Engineer: The nanobody covers a mostly helical surface on a bacterial NIF system FeS cluster assembly NifU C-terminal domain-containing protein.

The target is: MDSKEKTIELIEQALETVRPYLHADGGDVKFVELTDDMTVKLELQGSCQSCPMSAMTFRAGLEESIRKAVPYVNKVVSSNVPELA

The starting binder is: QVQLQESGGGLVQAGGSLRLSCTTSGFTSSLHIMSWFRQAPGEEREFVGAINLIVDTTYYADSVKGRFTISRDNAKNTFYLQMNSLKTEDTAVYYCAASTSFMADFDNEAHMNYWGQGTQVTVSS

Here is the predicted structure of the unmutated complex.
Amino acid sequence: MDSKEKTIELIEQALETVRPYLHADGGDVKFVELTDDMTVKLELQGSCQSCPMSAMTFRAGLEESIRKAVPYVNKVVSSNVPELA
Amino acid sequence: QVQLQESGGGLVQAGGSLRLSCTTSGFTSSLHIMSWFRQAPGEEREFVGAINLIVDTTYYADSVKGRFTISRDNAKNTFYLQMNSLKTEDTAVYYCAASTSFMADFDNEAHMNYWGQGTQVTVSS
């Protein structure tokens, strides 16, 4: 409908493309909100002890899948992942 | 199950270029991350660069950024490390490694499931 609602839809679609791989690792991801400054807030759920996710791995996998679908995103963050300096 | 074999190492003068290959065989559809590491004599093995095979993005250590490029040829099951503007500090044994986990840390050798034997790169002044 509007551009923010469309952007959220694109974000959810990007997450669906990688969710099978997250599930295979014992994890999942939840979209929390898209802020007015175009920050995408995610929450990582479930994970196996043998597959901890660093900030760099978060950027390499989840953030980049969103940026390919929505190139105008400002930031992609999660409370479960430390920010890079 | 998955085998990795590096090739293309050798002696090259500083400022020169070299392309390493990592040929994969076996159940290669299970691979989600491919990383390059290197080890200089007397040093610990260090991360060079990686490609996430699901989202098709590349990452590089700061020491090689702008000089090294990772690419792939799916028809040949081969990954390449193009090394340009080589320095004597790049002298090392180069290893390709792969992980079957999407959430594996691509710069953490402990997260890799498969390793090649390594290929020597020597950069002379």

Analyst: All structures and outcomes here are computed, and none is confirmed by experiment. Numbering runs sequentially along each chain, and every swap is in the binder. Its CDR3 loop meets target Tyr21, Leu22 and Asp25, while CDR2 lies along the target helix bearing Ala60 and Glu64.

Engineer: What happens with threonine 57 to arginine and methionine 103 to valine?

Analyst: Predicted binding is reduced, and the mutant has no reliable placement. Binder Thr57 originally hydrogen-bonds to the backbone of target Ala60, and Met103 in CDR3 rests against target Leu22 and Met53. Arginine may crowd its site, or valine may fall short.

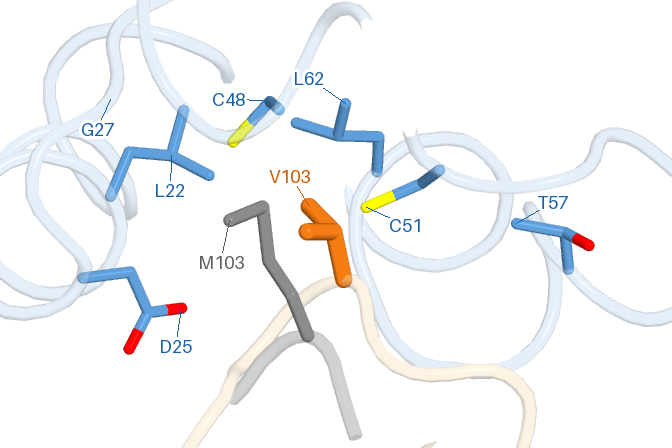
Methionine 103 to valine, old side chain gray and new orange, with target residues including Leu22 and Asp25 in blue. Each close-up shows one of several predicted models, with close polar atoms joined by dashes; some don't hold up in repeat predictions, and the text doesn't count them.

Engineer: And histidine 32 to lysine, threonine 57 to serine and histidine 111 to glutamate?

Analyst: This comes out ahead in the prediction and becomes the best design so far. Lys32 in CDR1 keeps the contact with target Tyr21, while Glu111 has no lasting partner. Ser57 keeps the backbone bond and adds packing against target Ala60, and binder Val55 gains target Gly61 and Glu64. Smaller serine may let CDR2 settle closer, but no swap is isolated.

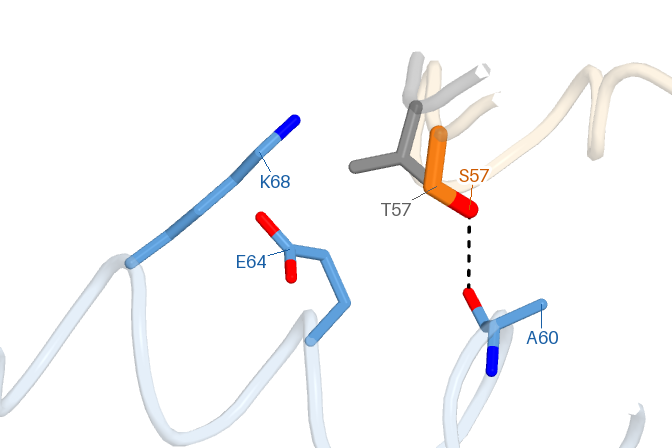
Threonine 57 to serine, with target Ala60, Glu64 and Lys68.

Engineer: From there, threonine 100 to lysine?

Analyst: Predicted binding is essentially unchanged, so threonine stays. Neither residue engages the target steadily from this CDR3 position.

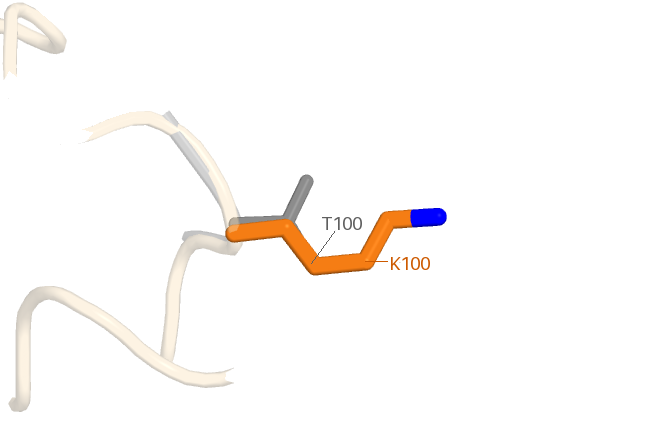
Threonine 100 to lysine, with no target residue nearby.

Engineer: What about serine 57 to valine, phenylalanine 106 to tyrosine and alanine 110 to glutamate?

Analyst: The mutant falls far behind in the prediction, with no trustworthy pose. Valine removes Ser57's hydroxyl, and tyrosine adds one where Phe106 meets target Met56, Thr57 and Ala60. Either could spoil the fit, though Glu110 may contribute despite Ala110 lacking a steady contact.

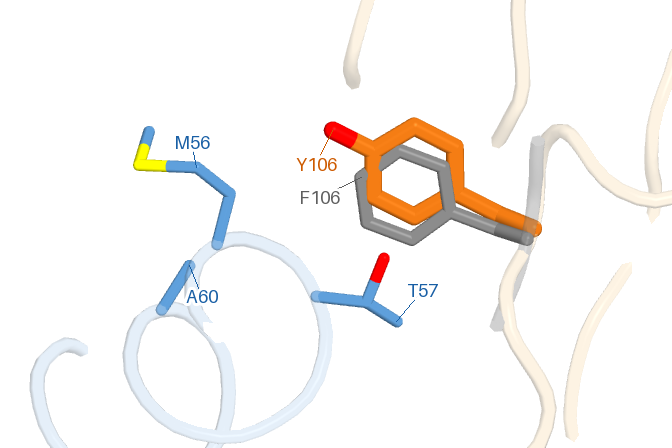
Phenylalanine 106 to tyrosine, with target Met56, Thr57 and Ala60.

Engineer: Asparagine 52 to proline, tyrosine 59 to tryptophan and aspartate 105 to glutamate?

Analyst: Predicted binding drops sharply, and placement is uncertain. Beforehand, Asn52 grazes target Ala60 and Gly61, Tyr59 leans on target Met56, and Asp105 hydrogen-bonds to target Ser54 and Thr57. Proline could distort CDR2, tryptophan could crowd it, or glutamate could overreach.

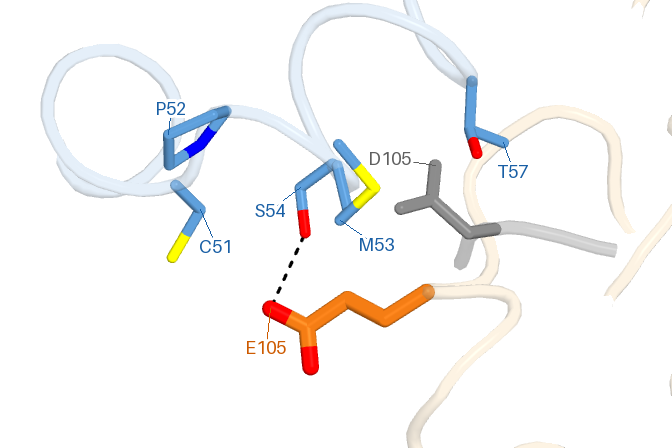
Aspartate 105 to glutamate, with target Ser54 and Thr57.

Engineer: How do phenylalanine 102 to leucine and methionine 103 to histidine fare?

Analyst: They come out far behind, without a dependable predicted pose. Phe102 normally nestles among target Val18, Tyr21, Leu22 and Gly61, and Met103 against target Leu22, Met53 and Leu62. A smaller side chain and a polar ring probably cover this hydrophobic patch poorly.

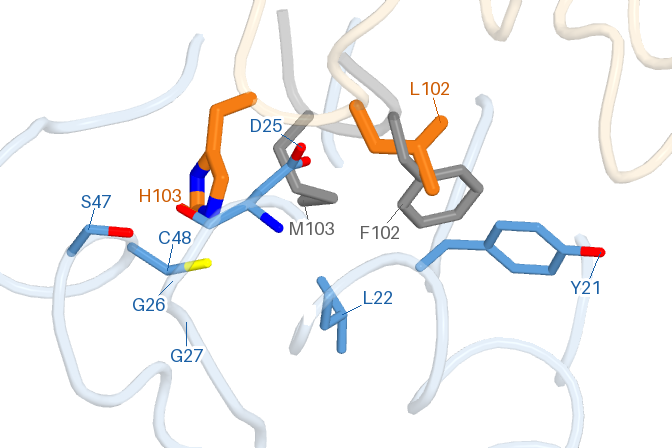
Phenylalanine 102 to leucine and methionine 103 to histidine, overlaid on the earlier pose with target Tyr21, Leu22 and Asp25.

Engineer: Methionine 34 to isoleucine?

Analyst: The prediction is about level, and methionine stays. This CDR1 position makes no lasting target contact either way.

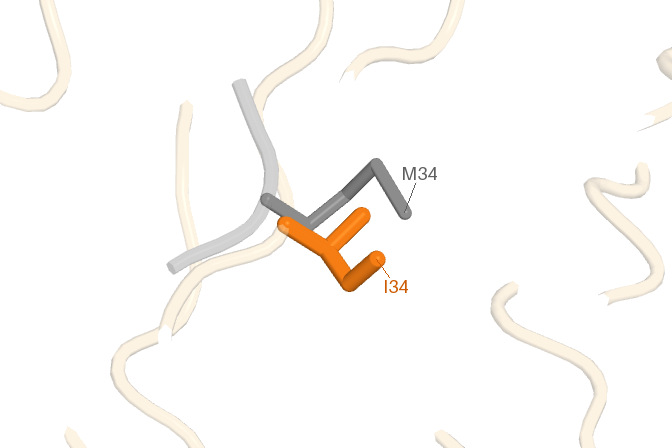
Methionine 34 to isoleucine, with no target residue in range.

Engineer: Aspartate 107 to glycine?

Analyst: Predicted binding is improved, and the swap is kept. Asp107 has no steady partner, and Gly107 only brushes target Met56. Nearby, Ala104's backbone gains a hydrogen bond to target Thr57, while Asp105 trades its bonds to that threonine and target Ser54's backbone for packing against Ser54. Flexible glycine may let CDR3 reseat.

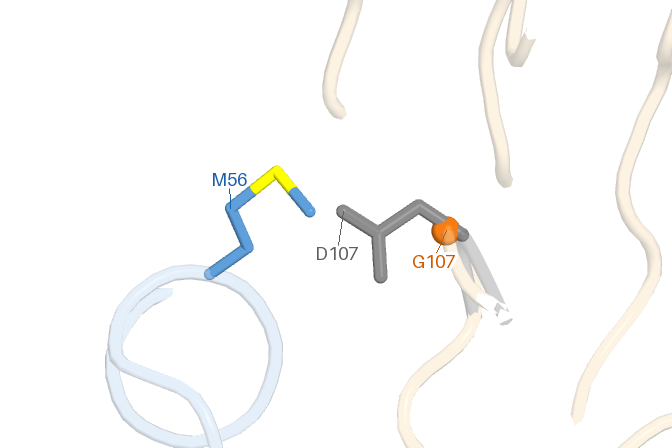
Aspartate 107 to glycine, with target Met56.

Engineer: Lysine 32 to tryptophan with serine 57 to asparagine?

Analyst: Predicted binding is greatly reduced, leaving no credible pose. Lys32 lies against target Tyr21, and Ser57 sits close to target Ala60 and Glu64. Either site may lack room for a bulkier residue.

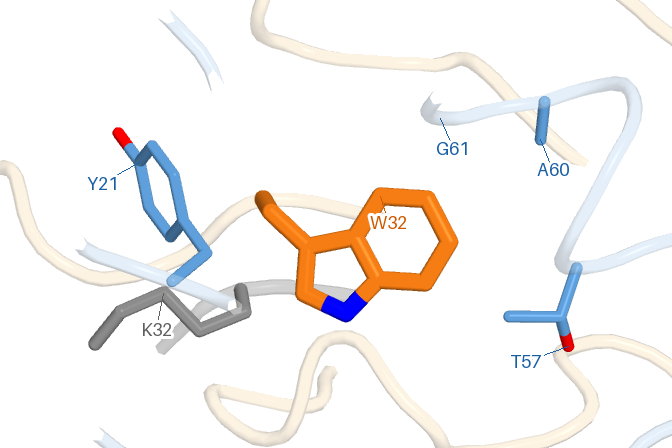
Lysine 32 to tryptophan, with target Tyr21, Ala60 and Gly61.

Engineer: Suppose threonine 100 to lysine comes with methionine 112 to leucine?

Analyst: That pair comes out ahead in the prediction, and both carry forward. Thr100 only grazes target Asp25, and Lys100, Met112 and Leu112 all lack steady partners, so contacts don't explain the gain.

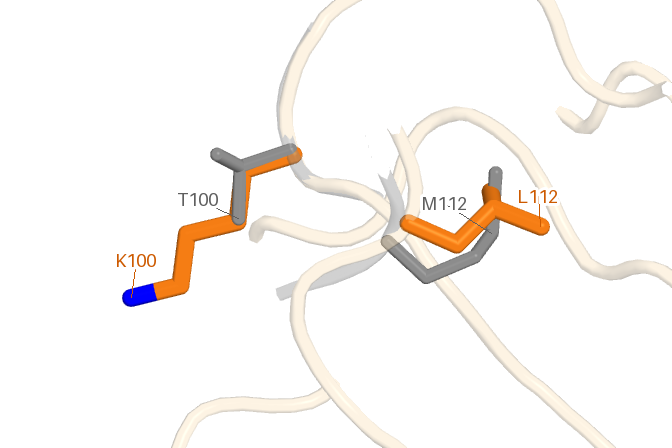
Threonine 100 to lysine and methionine 112 to leucine, with no target residue nearby.

Engineer: Tyrosine 59 to leucine and phenylalanine 102 to serine?

Analyst: The prediction puts this far behind, in a shifted pose. Ser102 hydrogen-bonds to target Asp25 and touches Phe58, but the ring's packing around target Tyr21 is gone. Leu59 trades target Arg59 and Leu84 for Met53, and binder Val55 loses target Glu64, Ser65 and Lys68. The aromatic rings plausibly hold the binder in register.

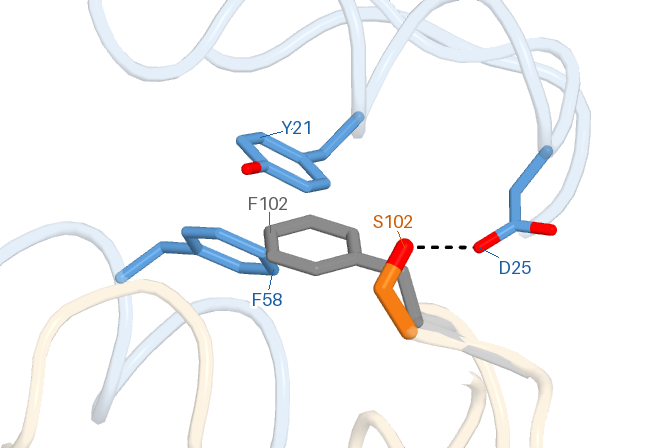
Phenylalanine 102 to serine, the old binder overlaid on the new pose, with target Tyr21, Asp25 and Phe58.

Engineer: Valine 55 to isoleucine and serine 57 to valine?

Analyst: Predicted binding falls steeply. Val57 still touches target Glu64 but loses the hydrogen bond to Ala60, likely for want of a hydroxyl. Ile55 loses target Ser65, and binder Asp56 loses its backbone bond to target Lys68, so both swaps may contribute.

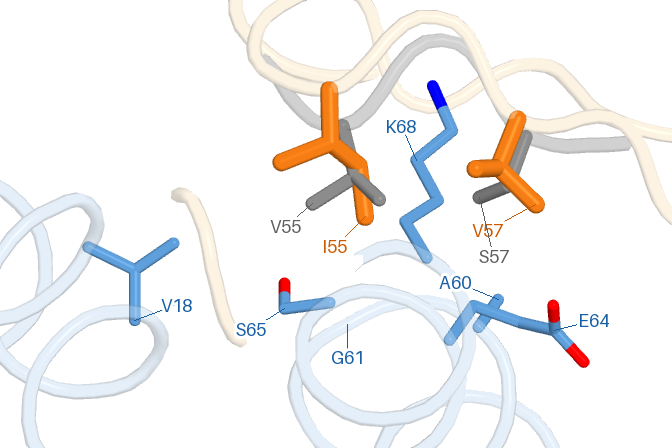
Valine 55 to isoleucine and serine 57 to valine, with target Ala60, Glu64, Ser65 and Lys68.

Engineer: What of phenylalanine 102 to valine, methionine 103 to leucine and aspartate 105 to valine?

Analyst: This mutant lands far behind in the prediction and cannot be placed reliably. The swaps reshape the packing around target Leu22 and remove the carboxylate beside target Ser54. Hydrophobic character alone seems insufficient.

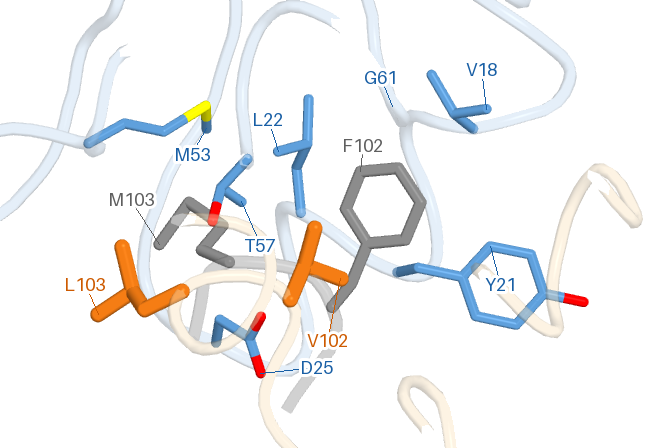
Phenylalanine 102 to valine and methionine 103 to leucine, overlaid on the earlier pose with target Val18, Tyr21, Leu22 and Met53.

Engineer: And lysine 100 to threonine, reversing the earlier swap?

Analyst: Predicted binding holds about steady, so lysine stays. Neither residue has a stable target contact. That points to Leu112 as the source of the earlier gain, perhaps through loop shape.

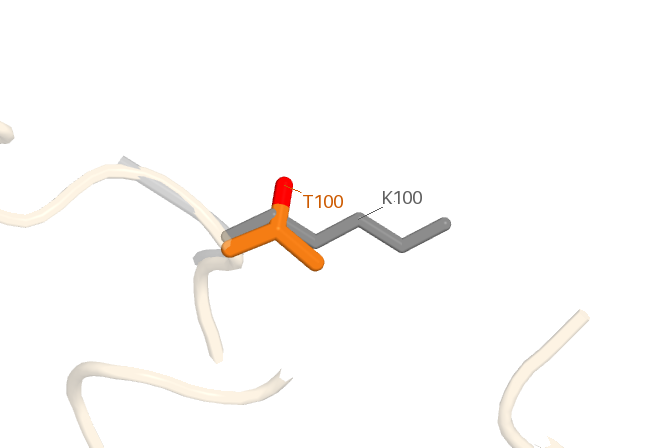
Lysine 100 to threonine, with no target residue in range.

Engineer: Lysine 32 to proline?

Analyst: It comes out behind in the prediction. The contact with target Tyr21 disappears, as do Tyr59's with target Leu84 and Asp105's bond to target Ser54. Proline probably lacks the reach and may bend CDR1.

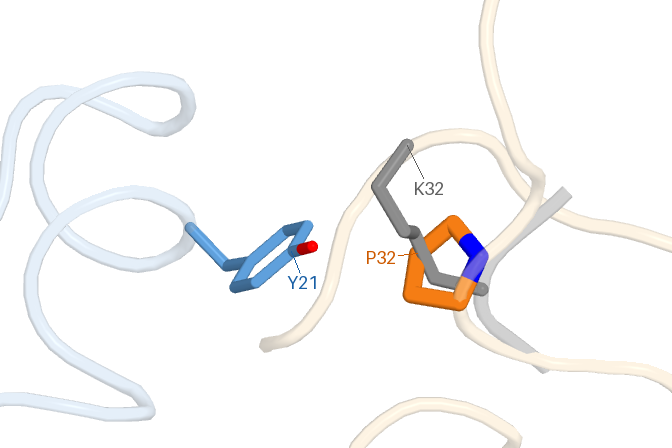
Lysine 32 to proline, with target Tyr21.

Engineer: Aspartate 105 to tyrosine?

Analyst: This swap alone greatly reduces predicted binding, and no convincing pose emerges. Asp105 touches and hydrogen-bonds to target Ser54, a polar spot that probably cannot take a large ring.

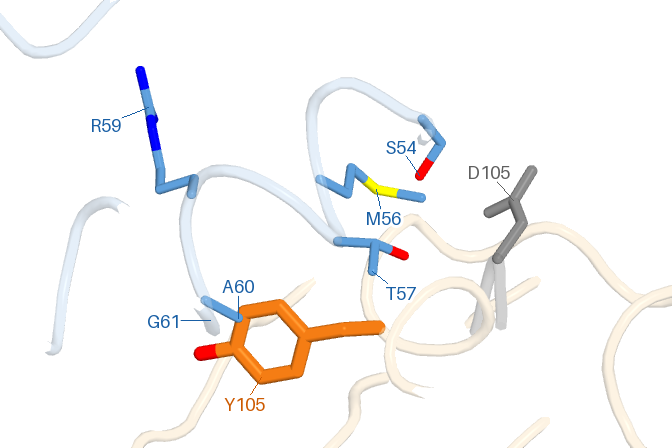
Aspartate 105 to tyrosine, overlaid on the earlier pose with target Ser54, Met56 and Thr57.

Engineer: Valine 55 to tyrosine?

Analyst: Predicted binding is reduced. Tyrosine still lies along the helix and neighbours gain contacts, but binder positions 55 and 56 lose their backbone bonds to target Lys68. The ring may push the backbone away.

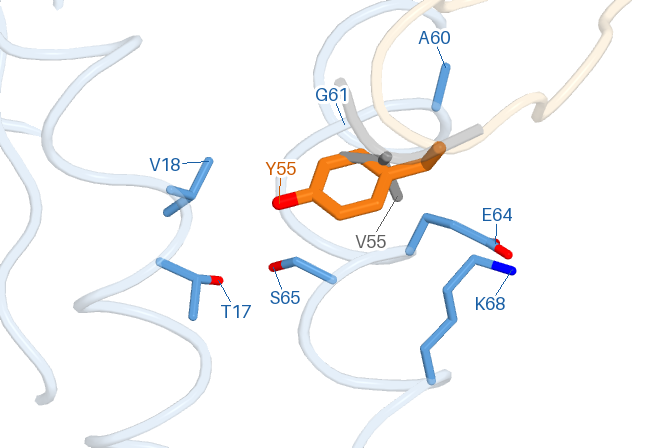
Valine 55 to tyrosine, with target Gly61, Glu64, Ser65 and Lys68.

Engineer: Serine 57 to asparagine, serine 101 to glycine and aspartate 105 to lysine?

Analyst: The mutant trails far behind in the prediction, its placement unresolved. The original residues hydrogen-bond to target Ala60, Asp25 and Ser54 respectively, and disturbing any of these could be responsible.

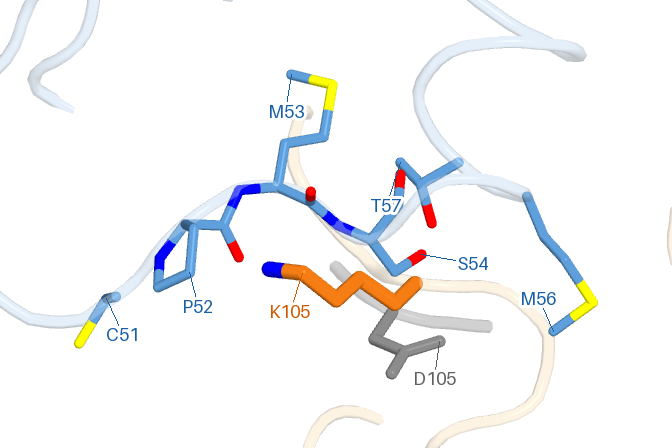
Aspartate 105 to lysine, overlaid on the earlier pose with target Met53, Ser54 and Thr57.

Engineer: Which design is best overall?

Analyst: The one carrying Lys32, Ser57, Lys100, Gly107, Glu111 and Leu112. It comes out far ahead of the start in the prediction, with moderate confidence in its interface.

Its sequence is: QVQLQESGGGLVQAGGSLRLSCTTSGFTSSLKIMSWFRQAPGEEREFVGAINLIVDSTYYADSVKGRFTISRDNAKNTFYLQMNSLKTEDTAVYYCAASKSFMADFGNEAELNYWGQGTQVTVSS

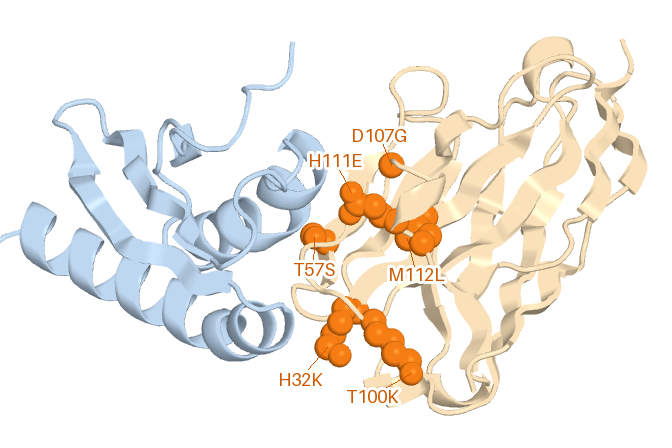
The final complex, target pale blue and binder pale orange, with changed side chains as orange spheres.

Engineer: What does this target want from a binder?

Analyst: In CDR3, the predictions favor aromatic Phe102 and flexible Met103 on the hydrophobic patch around target Leu22, with their backbones and Ser101 bonding to target Asp25. Short, polar Asp105 suits target Ser54, while Phe106 and CDR2's Tyr59 cover target Met56. Several of these preferences rest on combined swaps.

Elsewhere they favor compact Val55, a small hydroxyl side chain at 57, and a residue at 32 that reaches target Tyr21. Gly107 and Leu112 appear to help indirectly. They disfavor tyrosine at 55 or 105, proline at 32, and combinations that remove the ring at 102 or the hydroxyl at 57.